The target is a DUF2622 domain-containing protein from Pseudomonadota.

Target sequence: MAKFTVRVVLQGASWEDYEDLHEAMEQLGFLRYLIGKNDNKVQLPDAEYNYDGVIDDMHEVLRRAKRAAGRVGKESSILVTKAAGRTWSNLDPY

Starting nanobody binder, numbered sequentially along the chain: EVQLVESGGGLVQPGGSLRLSCAASGSISSDDDMAWYRQAPGKGRELVAGIGLDDFTDYADSVKGRFTISRDNAKNTLYLQMNSLRPEDTAVYYCAFDKIDYETDSLETYWGQGTLVTVSS

Predicted structure:
């Protein structure tokens, strides 16, 4: 299964808009955490999401992320990266 | 390269129904995403309902259970059935078509001109 990291930046958005974004993204399978080897969840940095679902095509992941961001009613910039691997330092527990 | 024409808007009383249509022409694929957005005066354009690959559908929370998105691939036409309309549904409704440009790996959105829906007693 492919894994993706997705970054979404909203233009002119409040903290409340970003909370709405998090909920909309989660509903479409974009999570704010990674799962480590011991099933520990770690929180991603701000504006980043993890997609680890059934979609294997980065363009379809982009369409789905744009769909979620569209619910907020603010302009968005979205970057989708198909991950060859991910590693981290000093991420908070989720 | 994609042209969209909306129709079906109008004036309706609260509790009424309308059916919006969006005729699409040009380079259309069943893999492309289509959606309805709306924009009320002084607000941003927000997603109302979308339909994508394998007819995957989703809706804004404010319209769930009242609106139904559908499409007719033979006619390249997108529909939005709007039931139990409320004054807060008043907006210009836009059909949107999201096409991936595989040469640039980017997404381009095509918009219709919009159709006005007014819900007023």
């Amino acid at each position: 299964m492919a894994k993706f990291t997705v970054r979404v930046v909203l233009q002119g958005a409040s903290w409340e808009d970003y909370e709405d974004l998090h909920e909309a993204m989660e509903q479409l399978g974009f999570l704010r955490y990674l799962i480590g080897k011991n099933d520990n969840k770690v929180q991603l940095p701000d504006a980043e999401y993890n997609y680890d679902g059934v979609i294997d095509d980065m363009h379809e992941v982009l369409r789905r992320a744009k769909r979620a961001a569209g619910r907020v009613g603010k302009e968005s910039s979205i970057l989708v990266t198909k991950a060859a691997g991910r590693t981290w330092s000093n991420l908070d527990p989720y | 390269e994609v042209q969209l024409v909306e129709s079906g808007g109008g004036l309706v009383q609260p509790g009424g129904s309308l059916r919006l249509s969006c005729a699409a022409s040009g380079s259309i694929s069943s893999d492309d995403d289509m959606a309805w957005y709306r924009q009320a005066p002084g607000k941003g354009r927000e997603l109302v309902a979308g339909i994508g690959l394998d007819d995957f559908t989703d809706y804004a929370d404010s319209v769930k259970g009242r609106f139904t998105i559908s499409r007719d691939n033979a006619k390249n036409t997108l529909y939005l059935q709007m039931n139990s309309l409320r004054p807060e549904d008043t907006a210009v409704y836009y059909c949107a078509f999201d096409k991936i440009d595989y040469e640039t790996d980017s997404l381009e959105t095509y918009w219709g001109q919009g159709t006005l829906v007014t819900v007023s007693s």

All structures and binding effects described here are computed predictions, not measurements.

## Step 1: Asp54Gly

The binder's Asp54, in CDR2, makes no steady contact with the target. Once Asp54Gly is introduced, the predicted interaction is essentially unaltered. Glycine makes no steady contact either, so the acid appears dispensable here. The starting design remains the parent, the best design so far, on which each step builds.

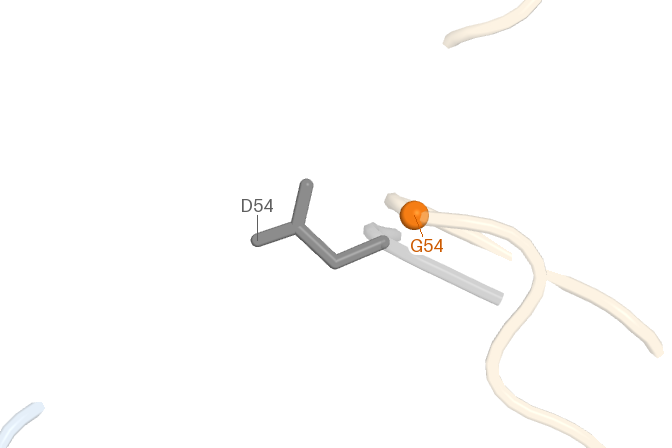
Asp54Gly, with no target residue close enough to draw; close-ups show old side chains in gray, new ones in orange and target residues in blue. Here and below, any dashes link polar atoms that lie close in one sampled model; some don't hold up in repeat predictions, and the text doesn't count them.

## Step 2: Asp32Gln

Asp32, in the binder's CDR1, only grazes target Arg63. Asp32Gln against the parent is roughly a tie in predicted binding. Glutamine grazes the same arginine, while binder Asp98 gains a backbone hydrogen bond to it and binder Leu107 loses its packing on target Lys66. The charge at position 32 probably contributes little, and the parent stays.

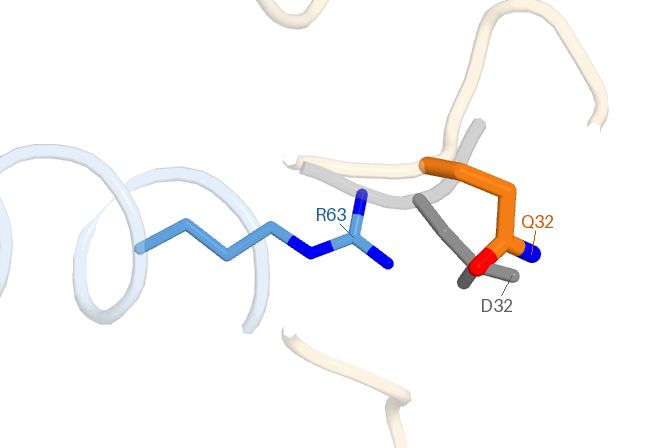
Asp32Gln with target Arg63.

## Step 3: Tyr102Phe

Tyr102, in the binder's CDR3, packs against target His59. With Tyr102Phe in place, the binder is predicted to match the parent. Phenylalanine packs on the same histidine, suggesting that the ring is sufficient here without its hydroxyl. The parent keeps tyrosine.

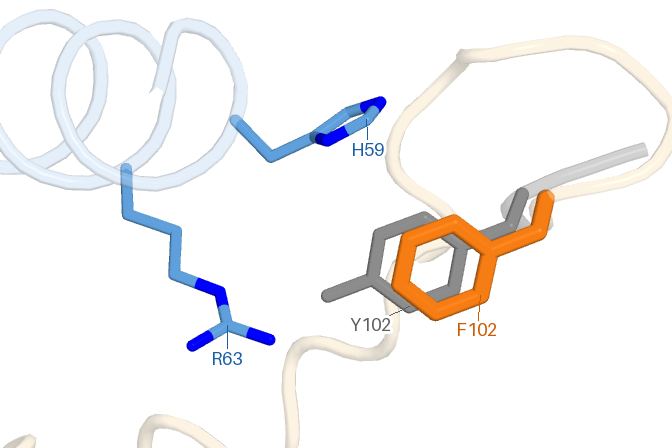
Tyr102Phe with target His59 and Arg63.

## Step 4: Ile51Val/Ile100Ser

The binder's Ile51, in CDR2, brushes target Arg67, and Ile100, in CDR3, rests on target His59. Once Ile51Val/Ile100Ser is introduced, the predicted interaction strengthens greatly.

Val51 remains peripheral, but Ser100 hydrogen-bonds to target Arg63. Binder Asp33 gains a salt bridge to that arginine, and binder Asp105 now packs on His59. A small polar residue may suit the charged Arg63 better than a branched hydrocarbon does, although neither mutation is tested alone. This variant becomes the parent.

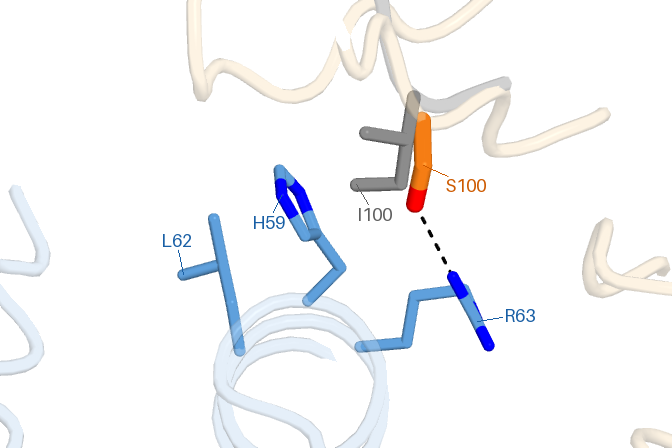
Ile100Ser with target His59, Leu62 and Arg63.

## Step 5: Leu107Ala/Thr109Ile

In the binder's CDR3, Leu107 lies against target Leu62, Arg63 and Lys66, all helical, and Thr109 hydrogen-bonds to Lys66. Comparing Leu107Ala/Thr109Ile with the parent, predicted binding strongly favors the parent.

The variant cannot be placed reliably on the target, so its contacts are unknown. Alanine removes most of leucine's packing surface, and isoleucine lacks threonine's hydroxyl. Either loss could be responsible, and both mutations are dropped.

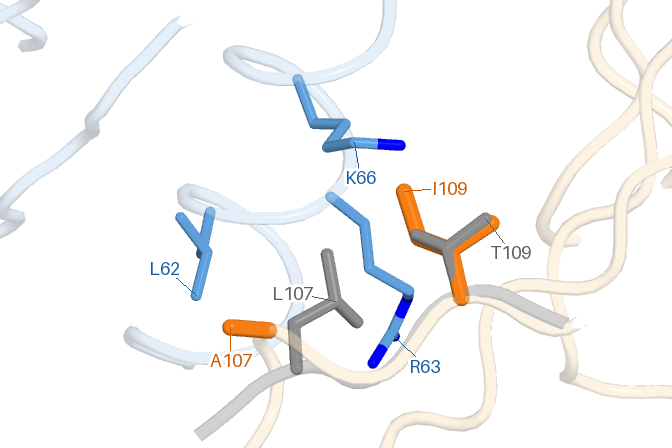
Leu107Ala/Thr109Ile laid onto the parent's pose, with target Leu62, Arg63 and Lys66.

## Step 6: Phe56Lys/Asp58Glu

In the binder's CDR2, Phe56 packs on target Leu28 and Arg64, while Asp58 leans on target Arg67 and forms a salt bridge with Arg71. With Phe56Lys/Asp58Glu in place, the binder is predicted to fall far short of the parent.

Lys56 finds no steady partner. Glu58 packs on Leu28 and Arg67 and pairs its charge with Arg67, while binder Asp61 picks up Arg71. A lysine near Arg64 is plausibly repelled, but the longer acid may also fit poorly. The pair is discarded.

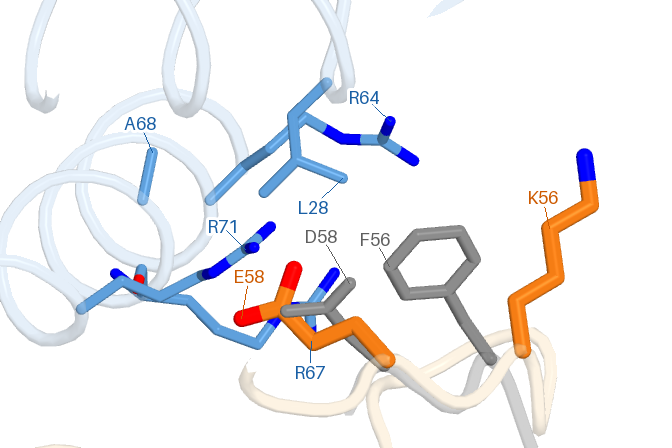
Phe56Lys/Asp58Glu with target Leu28, Arg64, Arg67, Ala68 and Arg71.

## Step 7: Asp58Gly

This step changes only binder Asp58, which touches target Arg67 and pairs with Arg71. Once Asp58Gly is introduced, the predicted interaction weakens sharply, and no dependable bound structure emerges. As a single mutation, it shows clearly that this position matters to the prediction. The lost salt bridge is the likely cause, though glycine could also loosen the backbone. Asp58 stays.

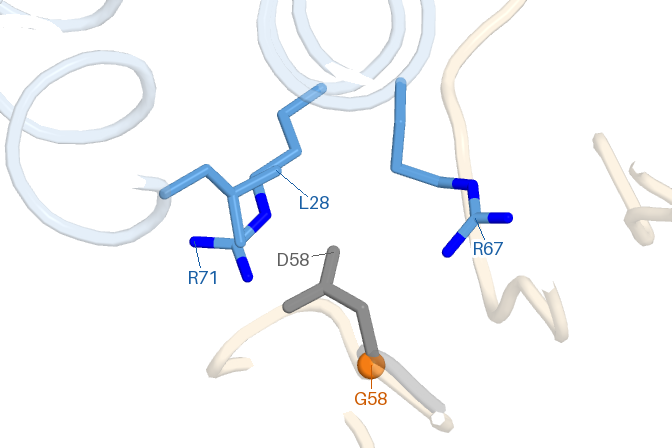
Asp58Gly laid onto the parent's pose, with target Leu28, Arg67 and Arg71.

## Step 8: Gly50Ile/Ser106Trp

The binder's Gly50, in CDR2, lightly touches target Arg67, as Ser106, in CDR3, does target His59. Between Gly50Ile/Ser106Trp and the parent, the parent has a large predicted advantage.

The variant's placement is too uncertain to reveal contacts. Both mutations add considerable bulk, so crowding at the interface or within the binder is a reasonable guess. Neither is kept.

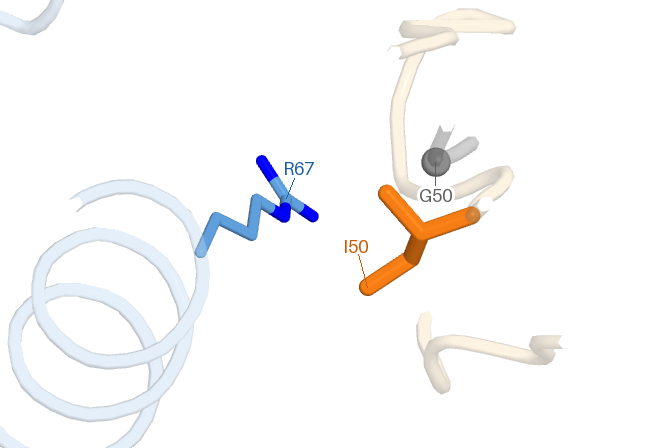
Gly50Ile with target Arg67.

## Step 9: Asp31Thr/Leu53Phe

Binder Asp31, in CDR1, makes a backbone hydrogen bond to target Arg63, and Leu53, in CDR2, packs on target Glu60. With Asp31Thr/Leu53Phe in place, the binder is expected to perform about as well as the parent.

Thr31 preserves the hydrogen bond, which makes sense for a contact that uses the main chain. Phe53 only skims Glu60, so the larger hydrophobic group seems to offer nothing extra. The parent is retained.

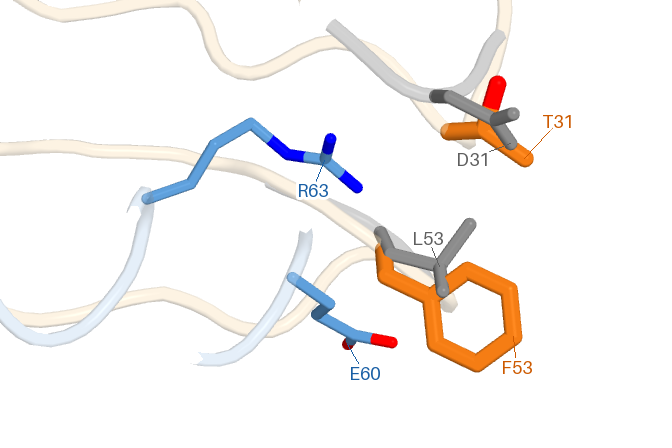
Asp31Thr/Leu53Phe with target Glu60 and Arg63.

## Step 10: Gly52Pro/Tyr102Lys

The binder's Gly52, in CDR2, sits just within reach of target Arg67, and Tyr102 rests on target His59. Once Gly52Pro/Tyr102Lys is introduced, the modelled interaction becomes much weaker.

Neither new residue holds a steady contact. Binder Asp33 loses its packing and salt bridge with target Arg63, and binder Asp54 approaches the like-charged target Glu60, though binder Leu53 gains packing on target Arg64. Proline may distort CDR2, while lysine removes the ring that lay on His59. Both mutations are dropped.

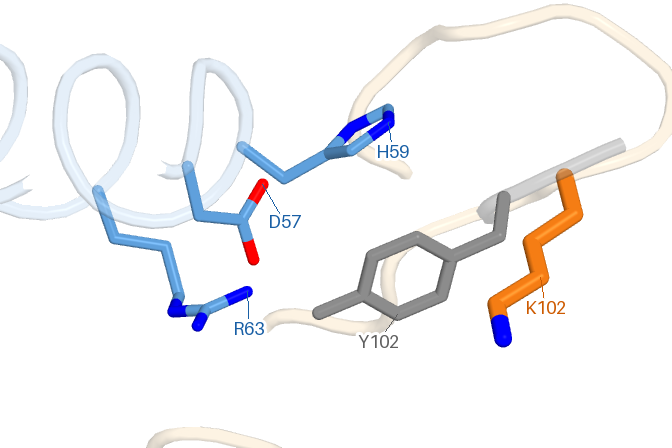
Tyr102Lys with target Asp57, His59 and Arg63.

## Step 11: Leu53Lys/Tyr59Gln

In the binder's CDR2, Leu53 lies against target Glu60, and Tyr59 makes a backbone hydrogen bond to target Arg71. Set against the parent, Leu53Lys/Tyr59Gln has the advantage in predicted binding.

Lys53 still packs on Glu60, while Gln59 only brushes Arg71. Binder Gly50 gains a backbone hydrogen bond to target Arg67, and binder Tyr102 a hydrogen bond to Asp57, in a target loop. Lysine's charge may complement Glu60, but no salt bridge appears, and the gain cannot be assigned to either mutation. Both enter the new parent.

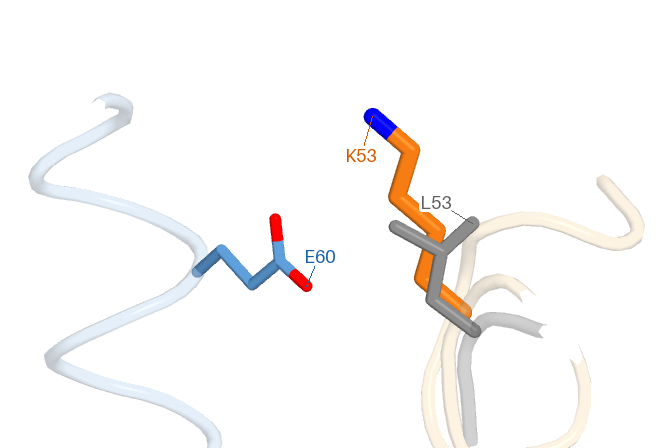
Leu53Lys with target Glu60.

## Step 12: Gly52Glu/Ser100Glu

Binder Gly52 grazes target Arg67, while Ser100 packs on target His59 and hydrogen-bonds to Arg63. With Gly52Glu/Ser100Glu in place, the binder is predicted to underperform the parent badly.

The new contacts look attractive: Glu52 forms salt bridges with target Arg64 and Arg67, and Glu100 with Arg63. However, binder Gly50 loses its hydrogen bond and Asp58 its packing, both with Arg67, and binder Lys53 leaves target Glu60. Accommodating the longer side chains may cost more than their charges return. The parent stays.

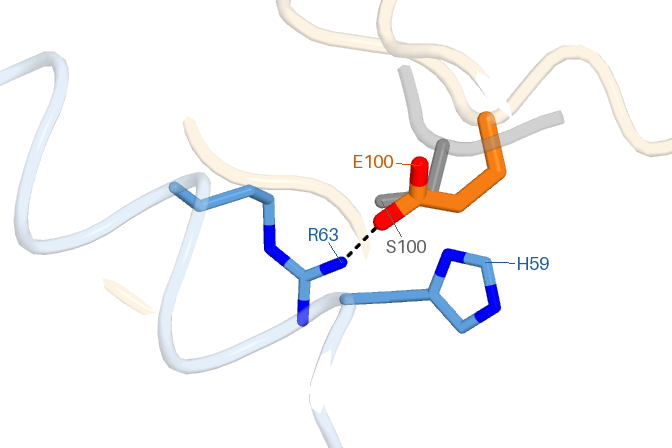
Ser100Glu with target His59 and Arg63.

## Step 13: Lys53Asn/Phe56Tyr

Binder Lys53 packs on target Glu60, and Phe56 on target Leu28 and Arg64. Once Lys53Asn/Phe56Tyr is introduced, the predicted interaction weakens.

Asn53 only skims target Glu60 and Arg63, and Tyr56 makes glancing contact with target Leu28, Arg64 and Arg67. Binder Asp54 again comes close to Glu60. Looser packing and this meeting of like charges could both contribute, and the pair is not kept.

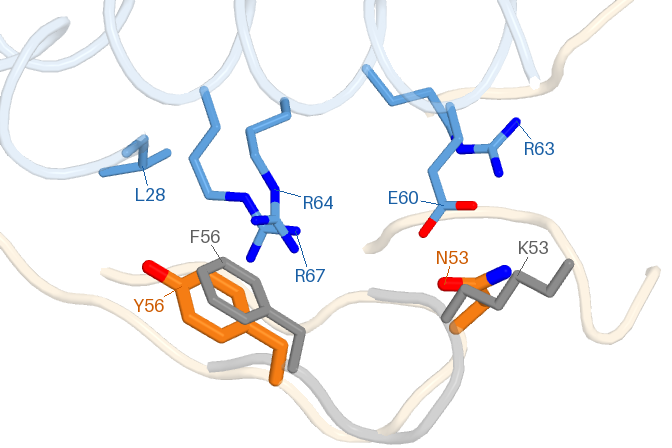
Lys53Asn/Phe56Tyr with target Leu28, Glu60, Arg63, Arg64 and Arg67.

## Step 14: Tyr102Val/Asp105Gly

In the binder's CDR3, Tyr102 hydrogen-bonds to target Asp57 and packs on His59. Asp105 packs on target Met58 and His59 and hydrogen-bonds to the histidine. For Tyr102Val/Asp105Gly versus the parent, predicted binding favors the parent.

Val102 still packs on His59 but cannot hydrogen-bond through its side chain, and Gly105 hardly touches target His59 and Leu62. Binder Asp58 also loses packing on target Leu28. The smaller residues probably leave the His59 region less well covered, so the parent stands.

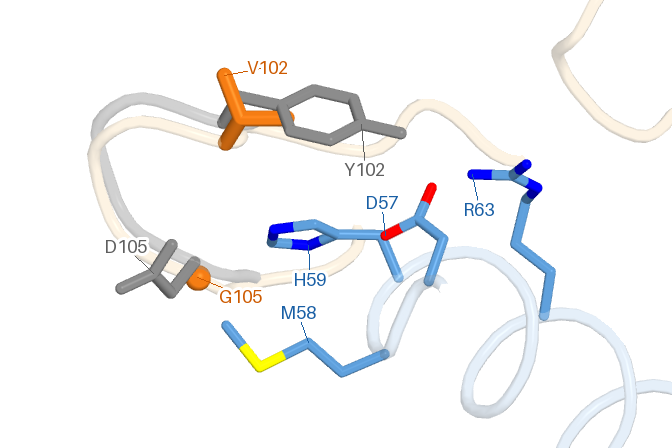
Tyr102Val/Asp105Gly with target Asp57, Met58, His59 and Arg63.

## Step 15: Asp33Glu/Phe56Ile

Binder Asp33, in CDR1, packs on target Arg63 and forms salt bridges with Arg63 and Arg67. Phe56 rests on target Leu28 and Arg64. With Asp33Glu/Phe56Ile in place, the binder is expected to underperform the parent.

Glu33 keeps the aspartate's contacts, but Ile56 has no steady partner. Binder Gly50, Lys53 and Asp58 lose the same contacts as in step 12. Isoleucine may give up the ring's packing with nothing in exchange, or the longer acid may shift its neighbors. Neither mutation is carried forward.

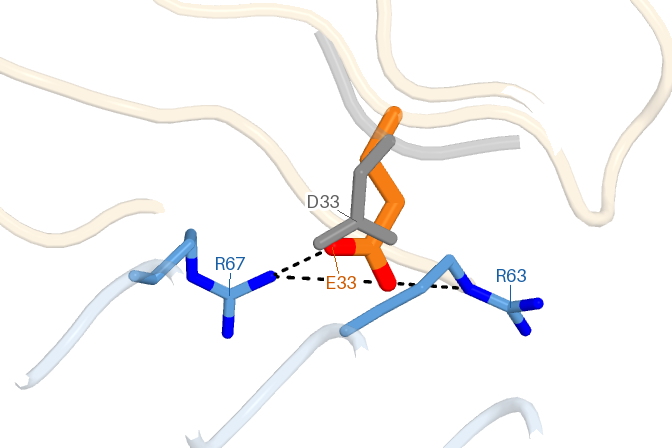
Asp33Glu with target Arg63 and Arg67.

## Step 16: Tyr102Glu

Binder Tyr102, which lies on target His59 and hydrogen-bonds to Asp57, now changes alone. Once Tyr102Glu is introduced, the predicted interaction weakens markedly.

Glutamate makes no steady contact and may be repelled by Asp57. Phenylalanine is tolerated here, whereas variants carrying lysine, valine or glutamate all fare worse, which suggests a preference for an aromatic ring beside His59. Tyrosine stays.

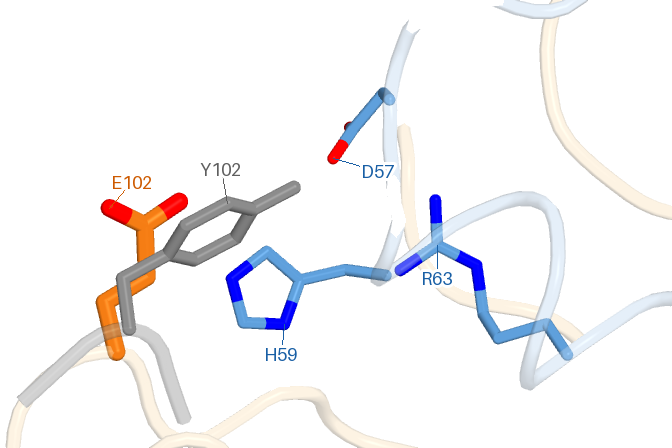
Tyr102Glu with target Asp57, His59 and Arg63.

## Step 17: Phe56Glu

Binder Phe56 still packs on target Leu28 and Arg64. Phe56Glu against the parent gives a predicted binding advantage to the variant.

Glu56 forms a salt bridge with Arg64. Binder Asp33 gains packing on target Arg67, while binder Gly50 loses its hydrogen bond and Asp58 its packing there. The charge pair apparently more than repays the lost ring, something lysine, tyrosine and isoleucine could not offer in their paired trials. This variant becomes the parent.

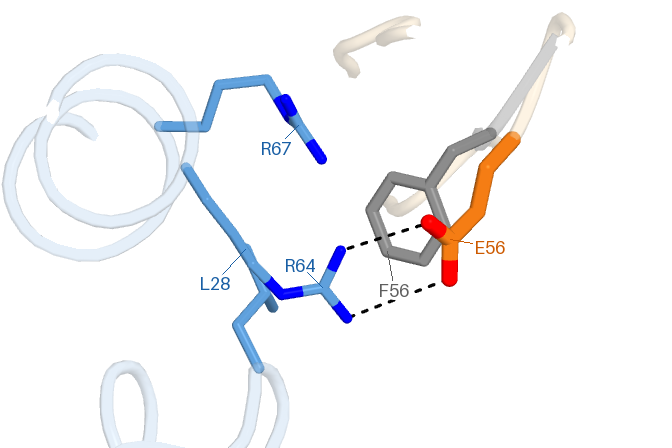
Phe56Glu with target Leu28, Arg64 and Arg67.

## Step 18: Asp58Tyr/Ser100Glu

Binder Asp58 packs on target Leu28 and forms salt bridges with Arg67 and Arg71. Ser100 touches target His59 and hydrogen-bonds to Arg63. With Asp58Tyr/Ser100Glu in place, the binder is predicted to trail the parent by a wide margin.

Tyr58 merely packs on Arg67. Glu100 hydrogen-bonds to His59 and pairs with Arg63, and binder Lys53 and Glu56 gain salt bridges to target Glu60 and Arg67, respectively. Yet binder Asp31 loses its hydrogen bond to Arg63, and Asp33 its packing on Arg63 and Arg67. Losing Asp58 is a likely cause, given step 7, but Glu100 may share the blame. Both are dropped.

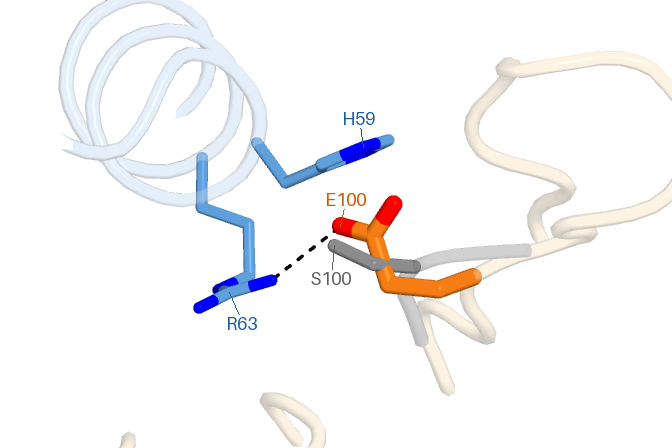
Ser100Glu with target His59 and Arg63.

## What the predictions favor

The best design is the parent from step 17, carrying Ile51Val/Leu53Lys/Phe56Glu/Tyr59Gln/Ile100Ser. It is predicted to bind far better than the starting nanobody, with a confidently modelled interface.

Final sequence: EVQLVESGGGLVQPGGSLRLSCAASGSISSDDDMAWYRQAPGKGRELVAGVGKDDETDQADSVKGRFTISRDNAKNTLYLQMNSLRPEDTAVYYCAFDKSDYETDSLETYWGQGTLVTVSS

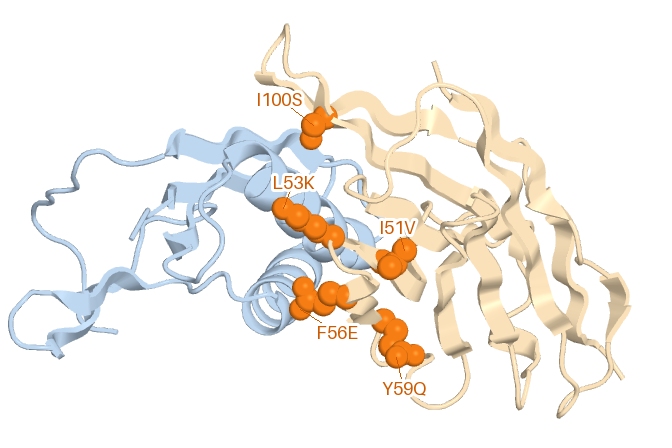
The final complex, with the target in pale blue, the binder in pale orange and side chains that differ from the start as orange spheres.

The target presents a largely helical, positively charged surface, and the predictions favor well-placed acids against it. Binder Asp33 pairs with target Arg63 and Arg67, Glu56 with Arg64, Asp58 with Arg67 and Arg71, and Asp98 with Lys66. The evidence is most direct for positions 56 and 58, each mutated alone.

Around these charges, the predictions favor a binder with an aromatic ring at 102 beside target His59, supported by Asp105 and a small polar Ser100, and with Lys53 beside target Glu60. Binder Leu107 and Thr109 appear worth preserving against target Leu62, Arg63 and Lys66. Framework Leu47, never mutated, packs on target Arg67, Gly70 and Arg71.

The changes to avoid are replacing binder Asp58 and putting a charge at 102. Paired mutations also caution against lysine at 56, larger residues at 50, 52 or 106, and glutamate at 100. Even on this basic surface, a new salt bridge appears to help only when the surrounding interface can accommodate it.